# Greasy Patches Among Charges: Designing a Nanobody Against CcdA

How does a binder grip a surface that is oily in one spot and charged in the next? This site poses that problem. Two helices supply most of it, with lysines and acids standing close to isoleucine and phenylalanine. A binder has to cover the greasy parts without stranding the charges, and match the charges without giving up the grease.

The target is CcdA, a cytochrome c biogenesis protein from Pseudomonadota. The binder is a nanobody, which reaches it with three loops: CDR1, CDR2 and CDR3. Every structure and every outcome described here is a model's prediction; nothing has been measured in a laboratory.

Target sequence: MKFIVIETTYPNLQQAKNLAEILLKNKFAACVQFQKIESTYVWEGKIENSHEILVSIKTISSFFDEIEKIIKKHHSYETPQIIATVINQGSKDYLEWVEKSLA

Starting design: QVQLVESGGGLVQAGGSLRLSCVVSGSDLDFVTLGWYRQAPGKQRELVAAIFPGGRTRYVDSVKGRFTISKDNAKKTVYLQMNSLKPEDTADYFCNLRDVLDTSIDVWGQGTQVTVSS

Folding the sequences together gives this model.
Amino acid sequence: MKFIVIETTYPNLQQAKNLAEILLKNKFAACVQFQKIESTYVWEGKIENSHEILVSIKTISSFFDEIEKIIKKHHSYETPQIIATVINQGSKDYLEWVEKSLA
Amino acid sequence: QVQLVESGGGLVQAGGSLRLSCVVSGSDLDFVTLGWYRQAPGKQRELVAAIFPGGRTRYVDSVKGRFTISKDNAKKTVYLQMNSLKPEDTADYFCNLRDVLDTSIDVWGQGTQVTVSS
């Protein structure tokens, strides 16, 4: 079992909050955090710029597939960002809280 | 309206096997958490096994290696295969469905009795 942070993006805070509610109510995530970001990327040969909400999801690796399935169902983007970073270290009390918060 | 109907309970000798079935109507099984719970007389209802929408399974320690939860989306059925049954497995077994996308949907079946004799 590994603790992970899953990151995805949404065009606005309301869509990000809708995801968070589903994940928290089902105990697939312990904590969901939001950041306003600016994204720059290449699309159709041009550099594009957009404003988005970055969503950071605190969970464990065995829930990645559950969370991916939900994100894909409730995402306006055809290919949403869904990536995971392993939490190599965390305070003991916090990581225990994360585990206890999960189904 | 979502409804769950369990079947497959009965009397079985210790060491034997049973397969419980739970047929779901009024929902598909794509975005639901399905579970089997049990309740012995005078005891609290306890989780036995769960299967999550992405296929993750969870078992109570006392049944690990002996019980297997599975589902068939086409038949809208969730199963509990119970092997190496013990007298302490004697209980009413209940199927549960919780919709992941609509948390107001949390539905129970009426139960099926499993009795394991020595």

Numbering simply counts along each chain, without an antibody scheme. In the starting model, the binder's CDR1 places Phe31 on the target's Lys69 and Lys73. CDR2 runs along Glu66 and reaches Phe28, Ser62, Phe63 and Ala103. CDR3 covers Ile22, Lys25, Asn26, Ile70 and His74. Each trial below mutates the working design, meaning the best one so far.

## CDR2 and CDR1 along the lysine helix

Q: Trial 1 makes the mutation P53W. Pro53, in CDR2, rests against the target's Lys69. Can a large aromatic ring do that job better?

A: Computed binding goes down sharply, and the working design stays as it is. The model no longer finds a placement it trusts, so there are no new contacts to read. Tryptophan is far bulkier than proline, and it may simply not fit here.

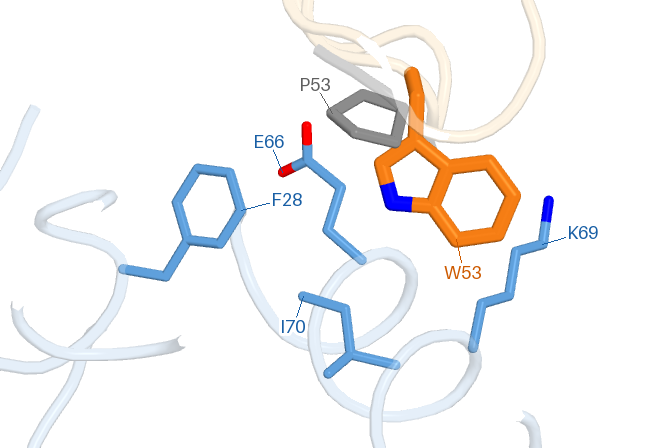
The P53W mutation near target residues Phe28, Glu66, Lys69 and Ile70, with the old side chain in gray, the new one in orange and the target's residues in blue. Dashes in these pictures mark polar contacts in a single prediction; the text counts only contacts that most of the models share.

Q: Trial 2 makes F31I/F52I. Phe31 covers Lys69 and Lys73, while Phe52 sits against Phe28, Glu66 and Ala103. Is a smaller greasy side chain enough at both places?

A: The double mutant scores far below the working design, which is kept. Again no trustworthy placement emerges. Isoleucine is still hydrophobic but has no aromatic ring, and that loss probably matters beside lysines and a phenylalanine. The trial can't say which position hurts more.

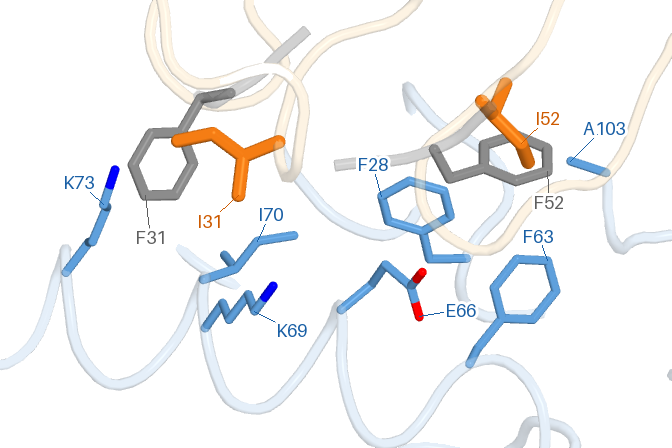
The F52I and F31I mutations near target residues Phe28, Phe63, Glu66, Lys69, Ile70, Lys73 and Ala103.

## The tip of CDR3

Q: Trial 3 makes V100T/L101S. Val100 lies against Asn26, Phe28 and Ile70, and its backbone hydrogen-bonds to Asn26. Leu101 covers Ile22, Lys73 and His74. Would polar side chains serve this tip?

A: Computed binding falls a long way, and the working design is unchanged. The predicted pose loses its certainty. Both mutations put a hydroxyl where a purely greasy side chain had been, a likely poor match for Ile22 and Ile70, though the two effects can't be separated.

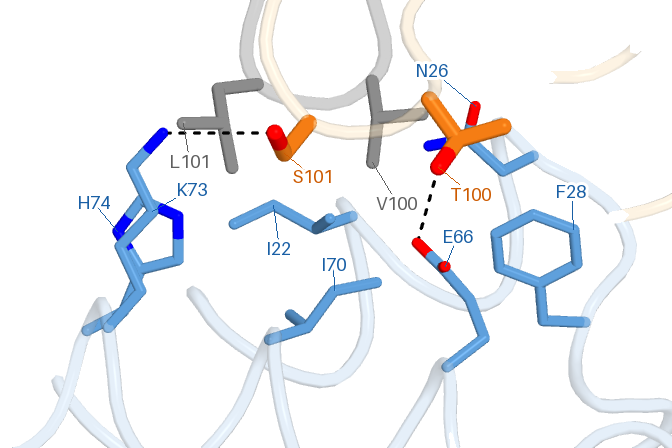
The V100T and L101S mutations near target residues Ile22, Asn26, Phe28, Glu66, Ile70, Lys73 and His74.

Q: Trial 4 makes V100I alone. The old valine has the same contacts as before: Asn26, Phe28 and Ile70. Does one more carbon fill the site better?

A: It scores far below the working design, which carries on with Val100. The model can't place the binder with confidence, so no contacts explain the drop. Since isoleucine is just as greasy as valine, its extra size is the likelier problem, perhaps because the fit is already tight.

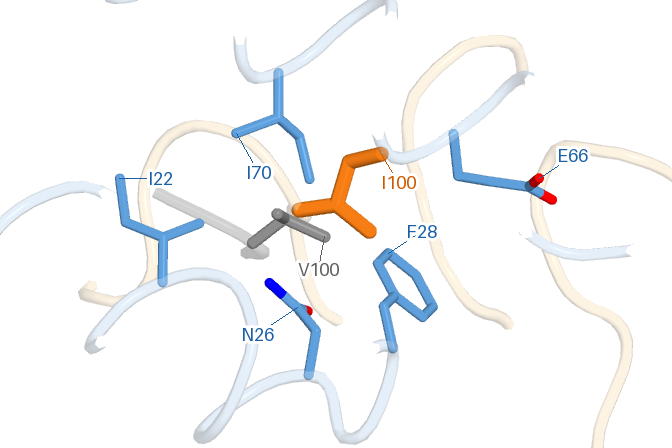
The V100I mutation near target residues Ile22, Asn26, Phe28, Glu66 and Ile70.

## The far end of CDR2

Q: Trial 5 makes R56S/R58K. Arg56 is busy: it hydrogen-bonds to Ser62 and to the backbone of Ala103, lies against Ser62 and Phe63, and its own backbone bonds to Glu66. Arg58 only rests on Ala103. What happens when both arginines go?

A: Computed binding goes up, and both mutations are carried forward. Ser56 keeps the backbone bond to Glu66 and adds one from its side chain. Lys58 stays on Ala103 and hydrogen-bonds to its backbone. Elsewhere, the binder's Asp30 forms a salt bridge with Lys69, and Phe52 now meets Phe63. The smaller serine may leave room for that last contact, but the credit belongs to the pair.

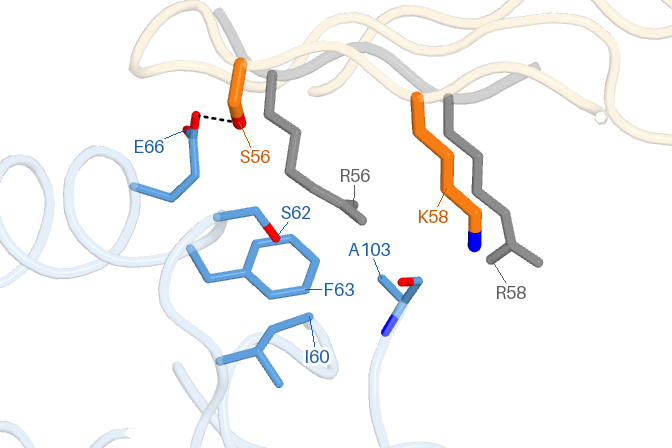
The R56S and R58K mutations near target residues Ile60, Ser62, Phe63, Glu66 and Ala103.

Q: Trial 6 makes F31Q/T103W. Phe31 still covers Lys69 and Lys73, and Thr103, in CDR3, sits against Lys25. Can the aromatic ring move from one lysine neighborhood to another?

A: The swap scores far below the working design, so neither mutation is kept. The model offers no reliable pose. Losing the ring at position 31 and adding bulk at 103 are both plausible causes, and this trial can't choose between them.

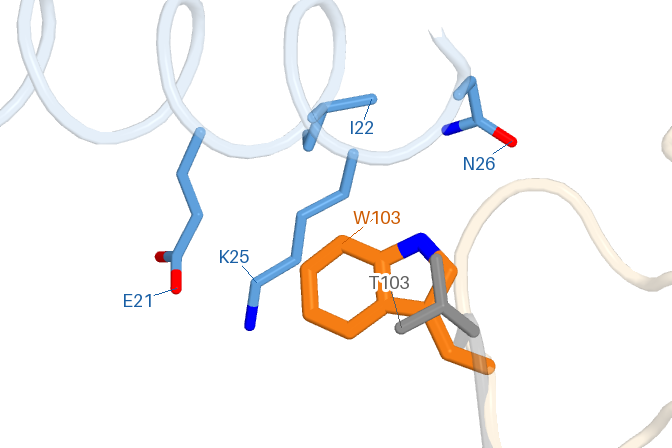
The T103W mutation near target residues Glu21, Ile22, Lys25 and Asn26.

Q: Trial 7 makes P53E/S56D. Pro53 rests on Lys69, and Ser56 bonds to Glu66 through both backbone and side chain. Do two added negative charges help beside this mixed surface?

A: Computed binding drops steeply, and the working design keeps Pro53 and Ser56. No dependable placement comes back. Glu53 could in principle suit Lys69, but Asp56 would bring a negative charge toward the target's Glu66, where repulsion is likely. With the two made together, the blame stays shared.

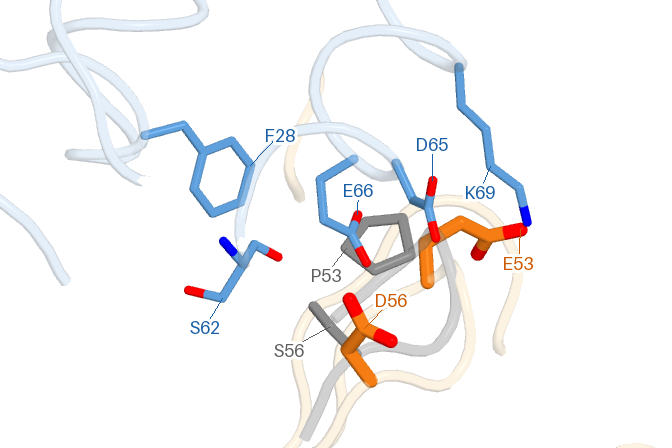
The P53E and S56D mutations near target residues Phe28, Ser62, Asp65, Glu66 and Lys69.

## CDR1 and CDR3 over the helices

Q: Trial 8 makes D30E/L101F. Asp30 holds its salt bridge with Lys69, and Leu101 now lies against Lys73 and His74. Do a longer acid and a larger, aromatic side chain improve on them?

A: The pair scores above the working design and replaces it. Phe101 covers Ile22 as well as Lys73 and His74, as a larger hydrophobic ring plausibly would. Glu30 only grazes Lys69 in this model, and Val100 loses touch with Phe28. The contacts point toward Phe101 as the helpful change, but no trial tests it alone.

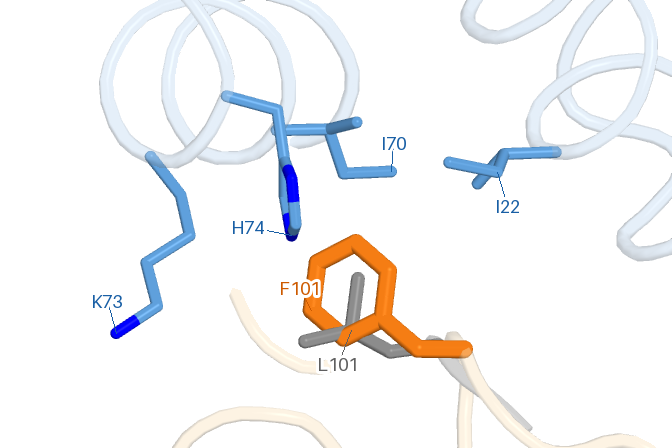
The L101F mutation near target residues Ile22, Ile70, Lys73 and His74.

Q: Trial 9 makes T103L. Thr103 rests against Lys25. Does a greasier side chain there gain anything?

A: Computed binding holds about level, so the working design keeps Thr103. Leu103 touches the same lysine and nothing new. The likely reading is that one lysine contact is served about equally well by either side chain.

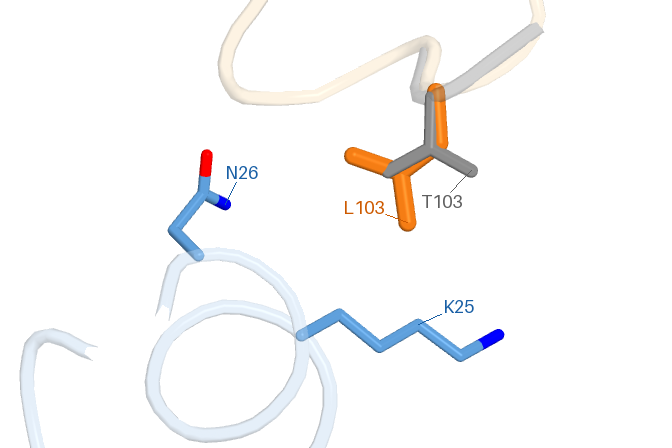
The T103L mutation near target residues Lys25 and Asn26.

Q: Trial 10 makes F31Q, this time by itself. Phe31 covers Lys69 and Lys73. Can a polar side chain stand in for the ring?

A: It scores far below the working design, which keeps Phe31. Gln31 makes only slight contact with Lys73 and none with Lys69. Phe101 picks up Ile70, but Pro53 comes away from Lys69, and Ser56 loses its side-chain bond to the backbone of Ser62 and its packing against Glu66. Glutamine probably can't replace the broad, aromatic cover that phenylalanine gives the lysines.

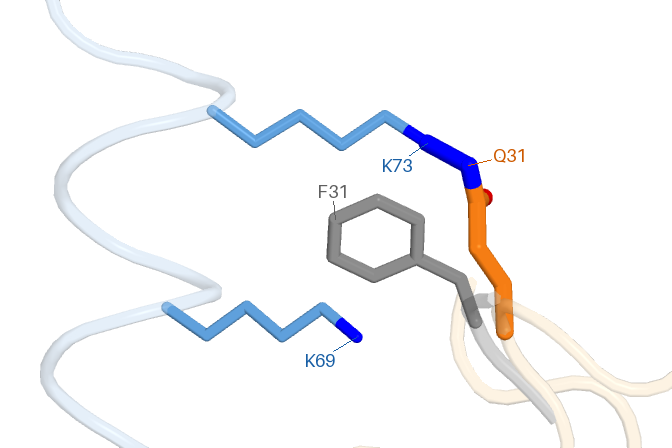
The F31Q mutation near target residues Lys69 and Lys73.

## CDR2 across the acidic stretch

Q: Trial 11 makes K58L. In the current model Lys58 rests against Ala103. Does this edge prefer a greasy side chain without a charge?

A: Computed binding is essentially unchanged, and Lys58 stays. Leu58 makes a weaker contact with Ala103, yet the score hardly notices. This position probably sits at the margin of the interface, where a lost contact costs little.

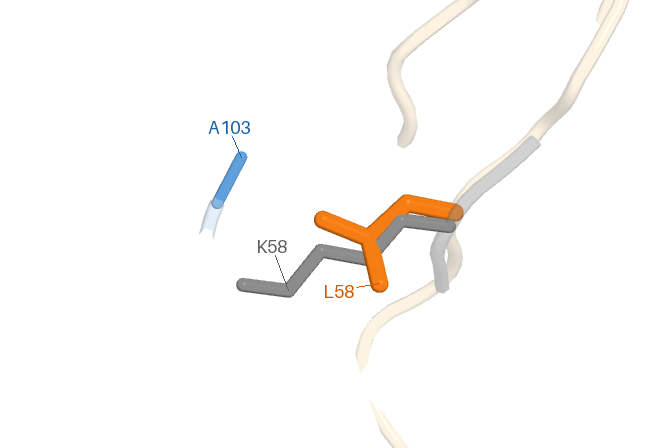
The K58L mutation near target residue Ala103.

Q: Trial 12 makes G54A. Gly54 has no side chain, and its one contact is a backbone hydrogen bond to Glu66. Is there room for a single methyl group?

A: Computed binding goes up, and Ala54 joins the working design. The backbone bond to Glu66 remains, and the methyl now lies against Asp65, Glu66 and Lys69. The gain likely comes from this small added packing, made without giving up the bond.

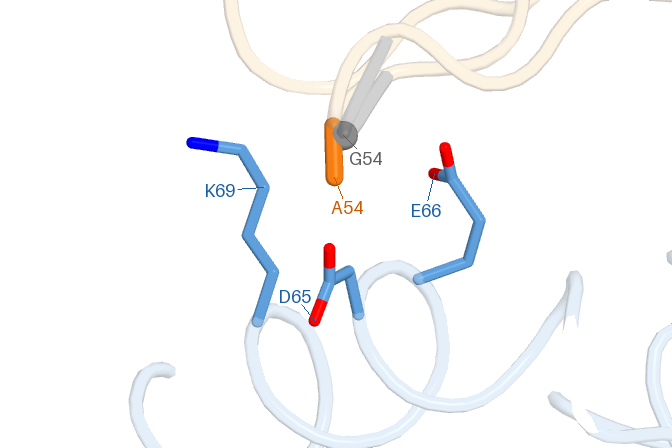
The G54A mutation near target residues Asp65, Glu66 and Lys69.

Q: Trial 13 makes E30K/P53T. Glu30 now forms a salt bridge with Lys69, and Pro53 rests on the same lysine. What if both are replaced, one with the opposite charge?

A: The result is far below the working design, which is retained. Hydrogen bonds do appear: Lys30 through its backbone to Lys69, and Thr53 to Lys69 and, through its backbone, Glu66. But the salt bridge is gone, Ala54 leaves Lys69, and Ser56 again loses Ser62 and its packing on Glu66. Setting a lysine beside a lysine is a probable cost, though Thr53 may share the blame.

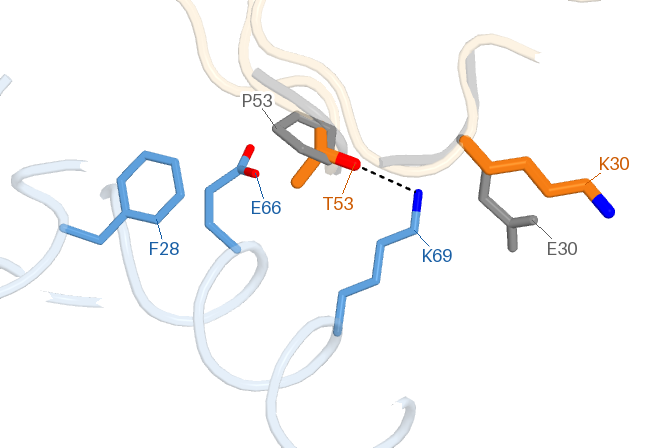
The P53T and E30K mutations near target residues Phe28, Glu66 and Lys69.

Q: Trial 14 makes P53N/T103E. Pro53 sits on Lys69, and Thr103 on Lys25. Can a polar residue and a matching negative charge do more?

A: The pair scores below the working design, so both are dropped. Glu103 does form a salt bridge with Lys25, and the backbone of Asn53 bonds to Glu66, but contact with Lys69 at position 53 is lost. That loss may outweigh the new bonds, though the contacts alone don't settle it.

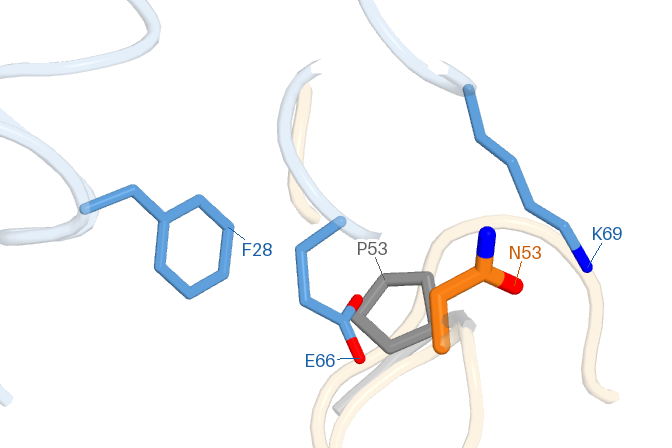
The P53N mutation near target residues Phe28, Glu66 and Lys69.

## CDR1 over Lys69 and Lys73

Q: Trial 15 makes F31Q again, now with Ala54 in place. Phe31 still covers both lysines. Does the changed neighborhood make glutamine acceptable?

A: Computed binding goes down, and Phe31 remains. Gln31 keeps a proper contact with Lys73 but loses Lys69. The smaller, polar side chain again seems a poor substitute for the ring.

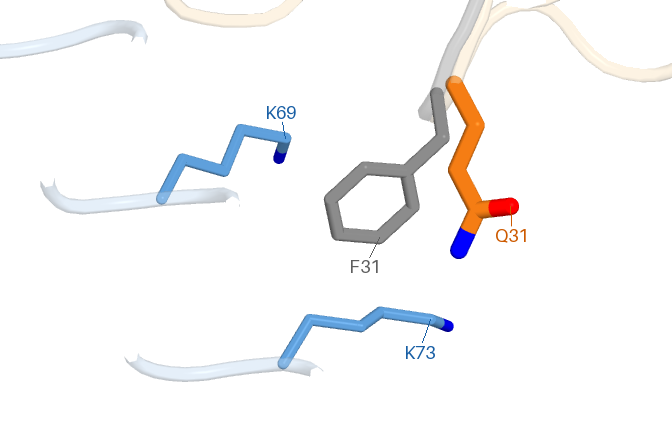
The F31Q mutation, made with Ala54 present, near target residues Lys69 and Lys73.

Q: Trial 16 makes F31P. The same two lysine contacts are at stake. Can a compact, rigid side chain hold them?

A: It scores far below the working design, which stands. Pro31 only brushes Lys73 and misses Lys69. Like glutamine, proline has no aromatic ring and covers less surface, which likely explains the loss.

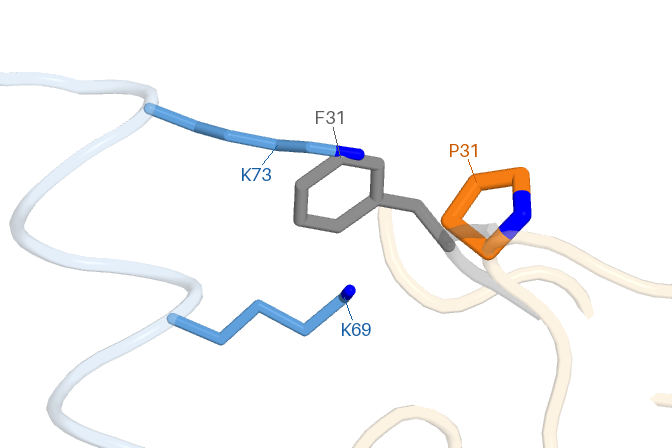
The F31P mutation near target residues Lys69 and Lys73.

The best design overall is therefore the one from trial 12. It carries D30E, G54A, R56S, R58K and L101F, and its computed binding is far above that of the start.

Final design: QVQLVESGGGLVQAGGSLRLSCVVSGSDLEFVTLGWYRQAPGKQRELVAAIFPAGSTKYVDSVKGRFTISKDNAKKTVYLQMNSLKPEDTADYFCNLRDVFDTSIDVWGQGTQVTVSS

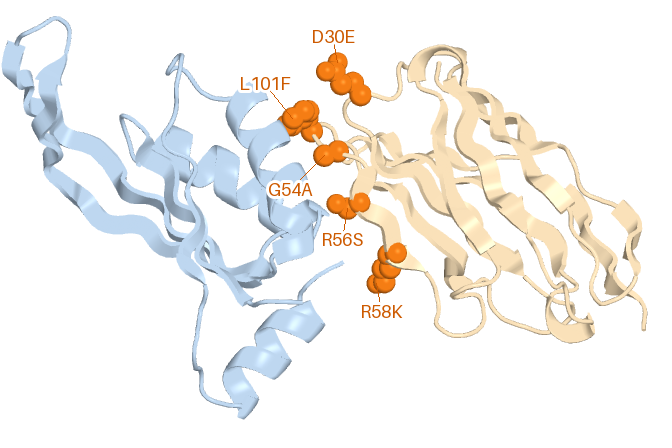
The whole final complex, with the target in pale blue, the binder in pale orange and the side chains that differ from the start as orange spheres.

## What this target wants from a binder

The predictions favor an aromatic side chain at position 31, over the target's Lys69 and Lys73. Glutamine and proline each lose there on their own. Phe52 looks worth keeping too, although its only replacement was tested together with one at 31.

At position 53, proline against Lys69 is favored. Tryptophan fails alone; glutamate, threonine and asparagine fail only in pairs, so the case against them is weaker. Next to it, alanine at 54 beats glycine by adding a little packing while keeping the backbone bond to Glu66.

Ser56 and Lys58 together beat two arginines, so more contacts per side chain isn't always better. Position 58 also tolerates leucine. An acid at 30 can pair with Lys69, while a lysine there is a doubtful choice.

In CDR3, valine at 100 is favored: one extra carbon is heavily penalized, and threonine loses in a pair. Position 101 appears to want a large hydrophobic side chain over Ile22, Lys73 and His74, with phenylalanine the best seen, though it came in with D30E. Position 103 accepts threonine or leucine about equally.

What to avoid, on these predictions, is trading snug packing for new polar bonds. Trials 13 and 14 both gained such bonds and still lost.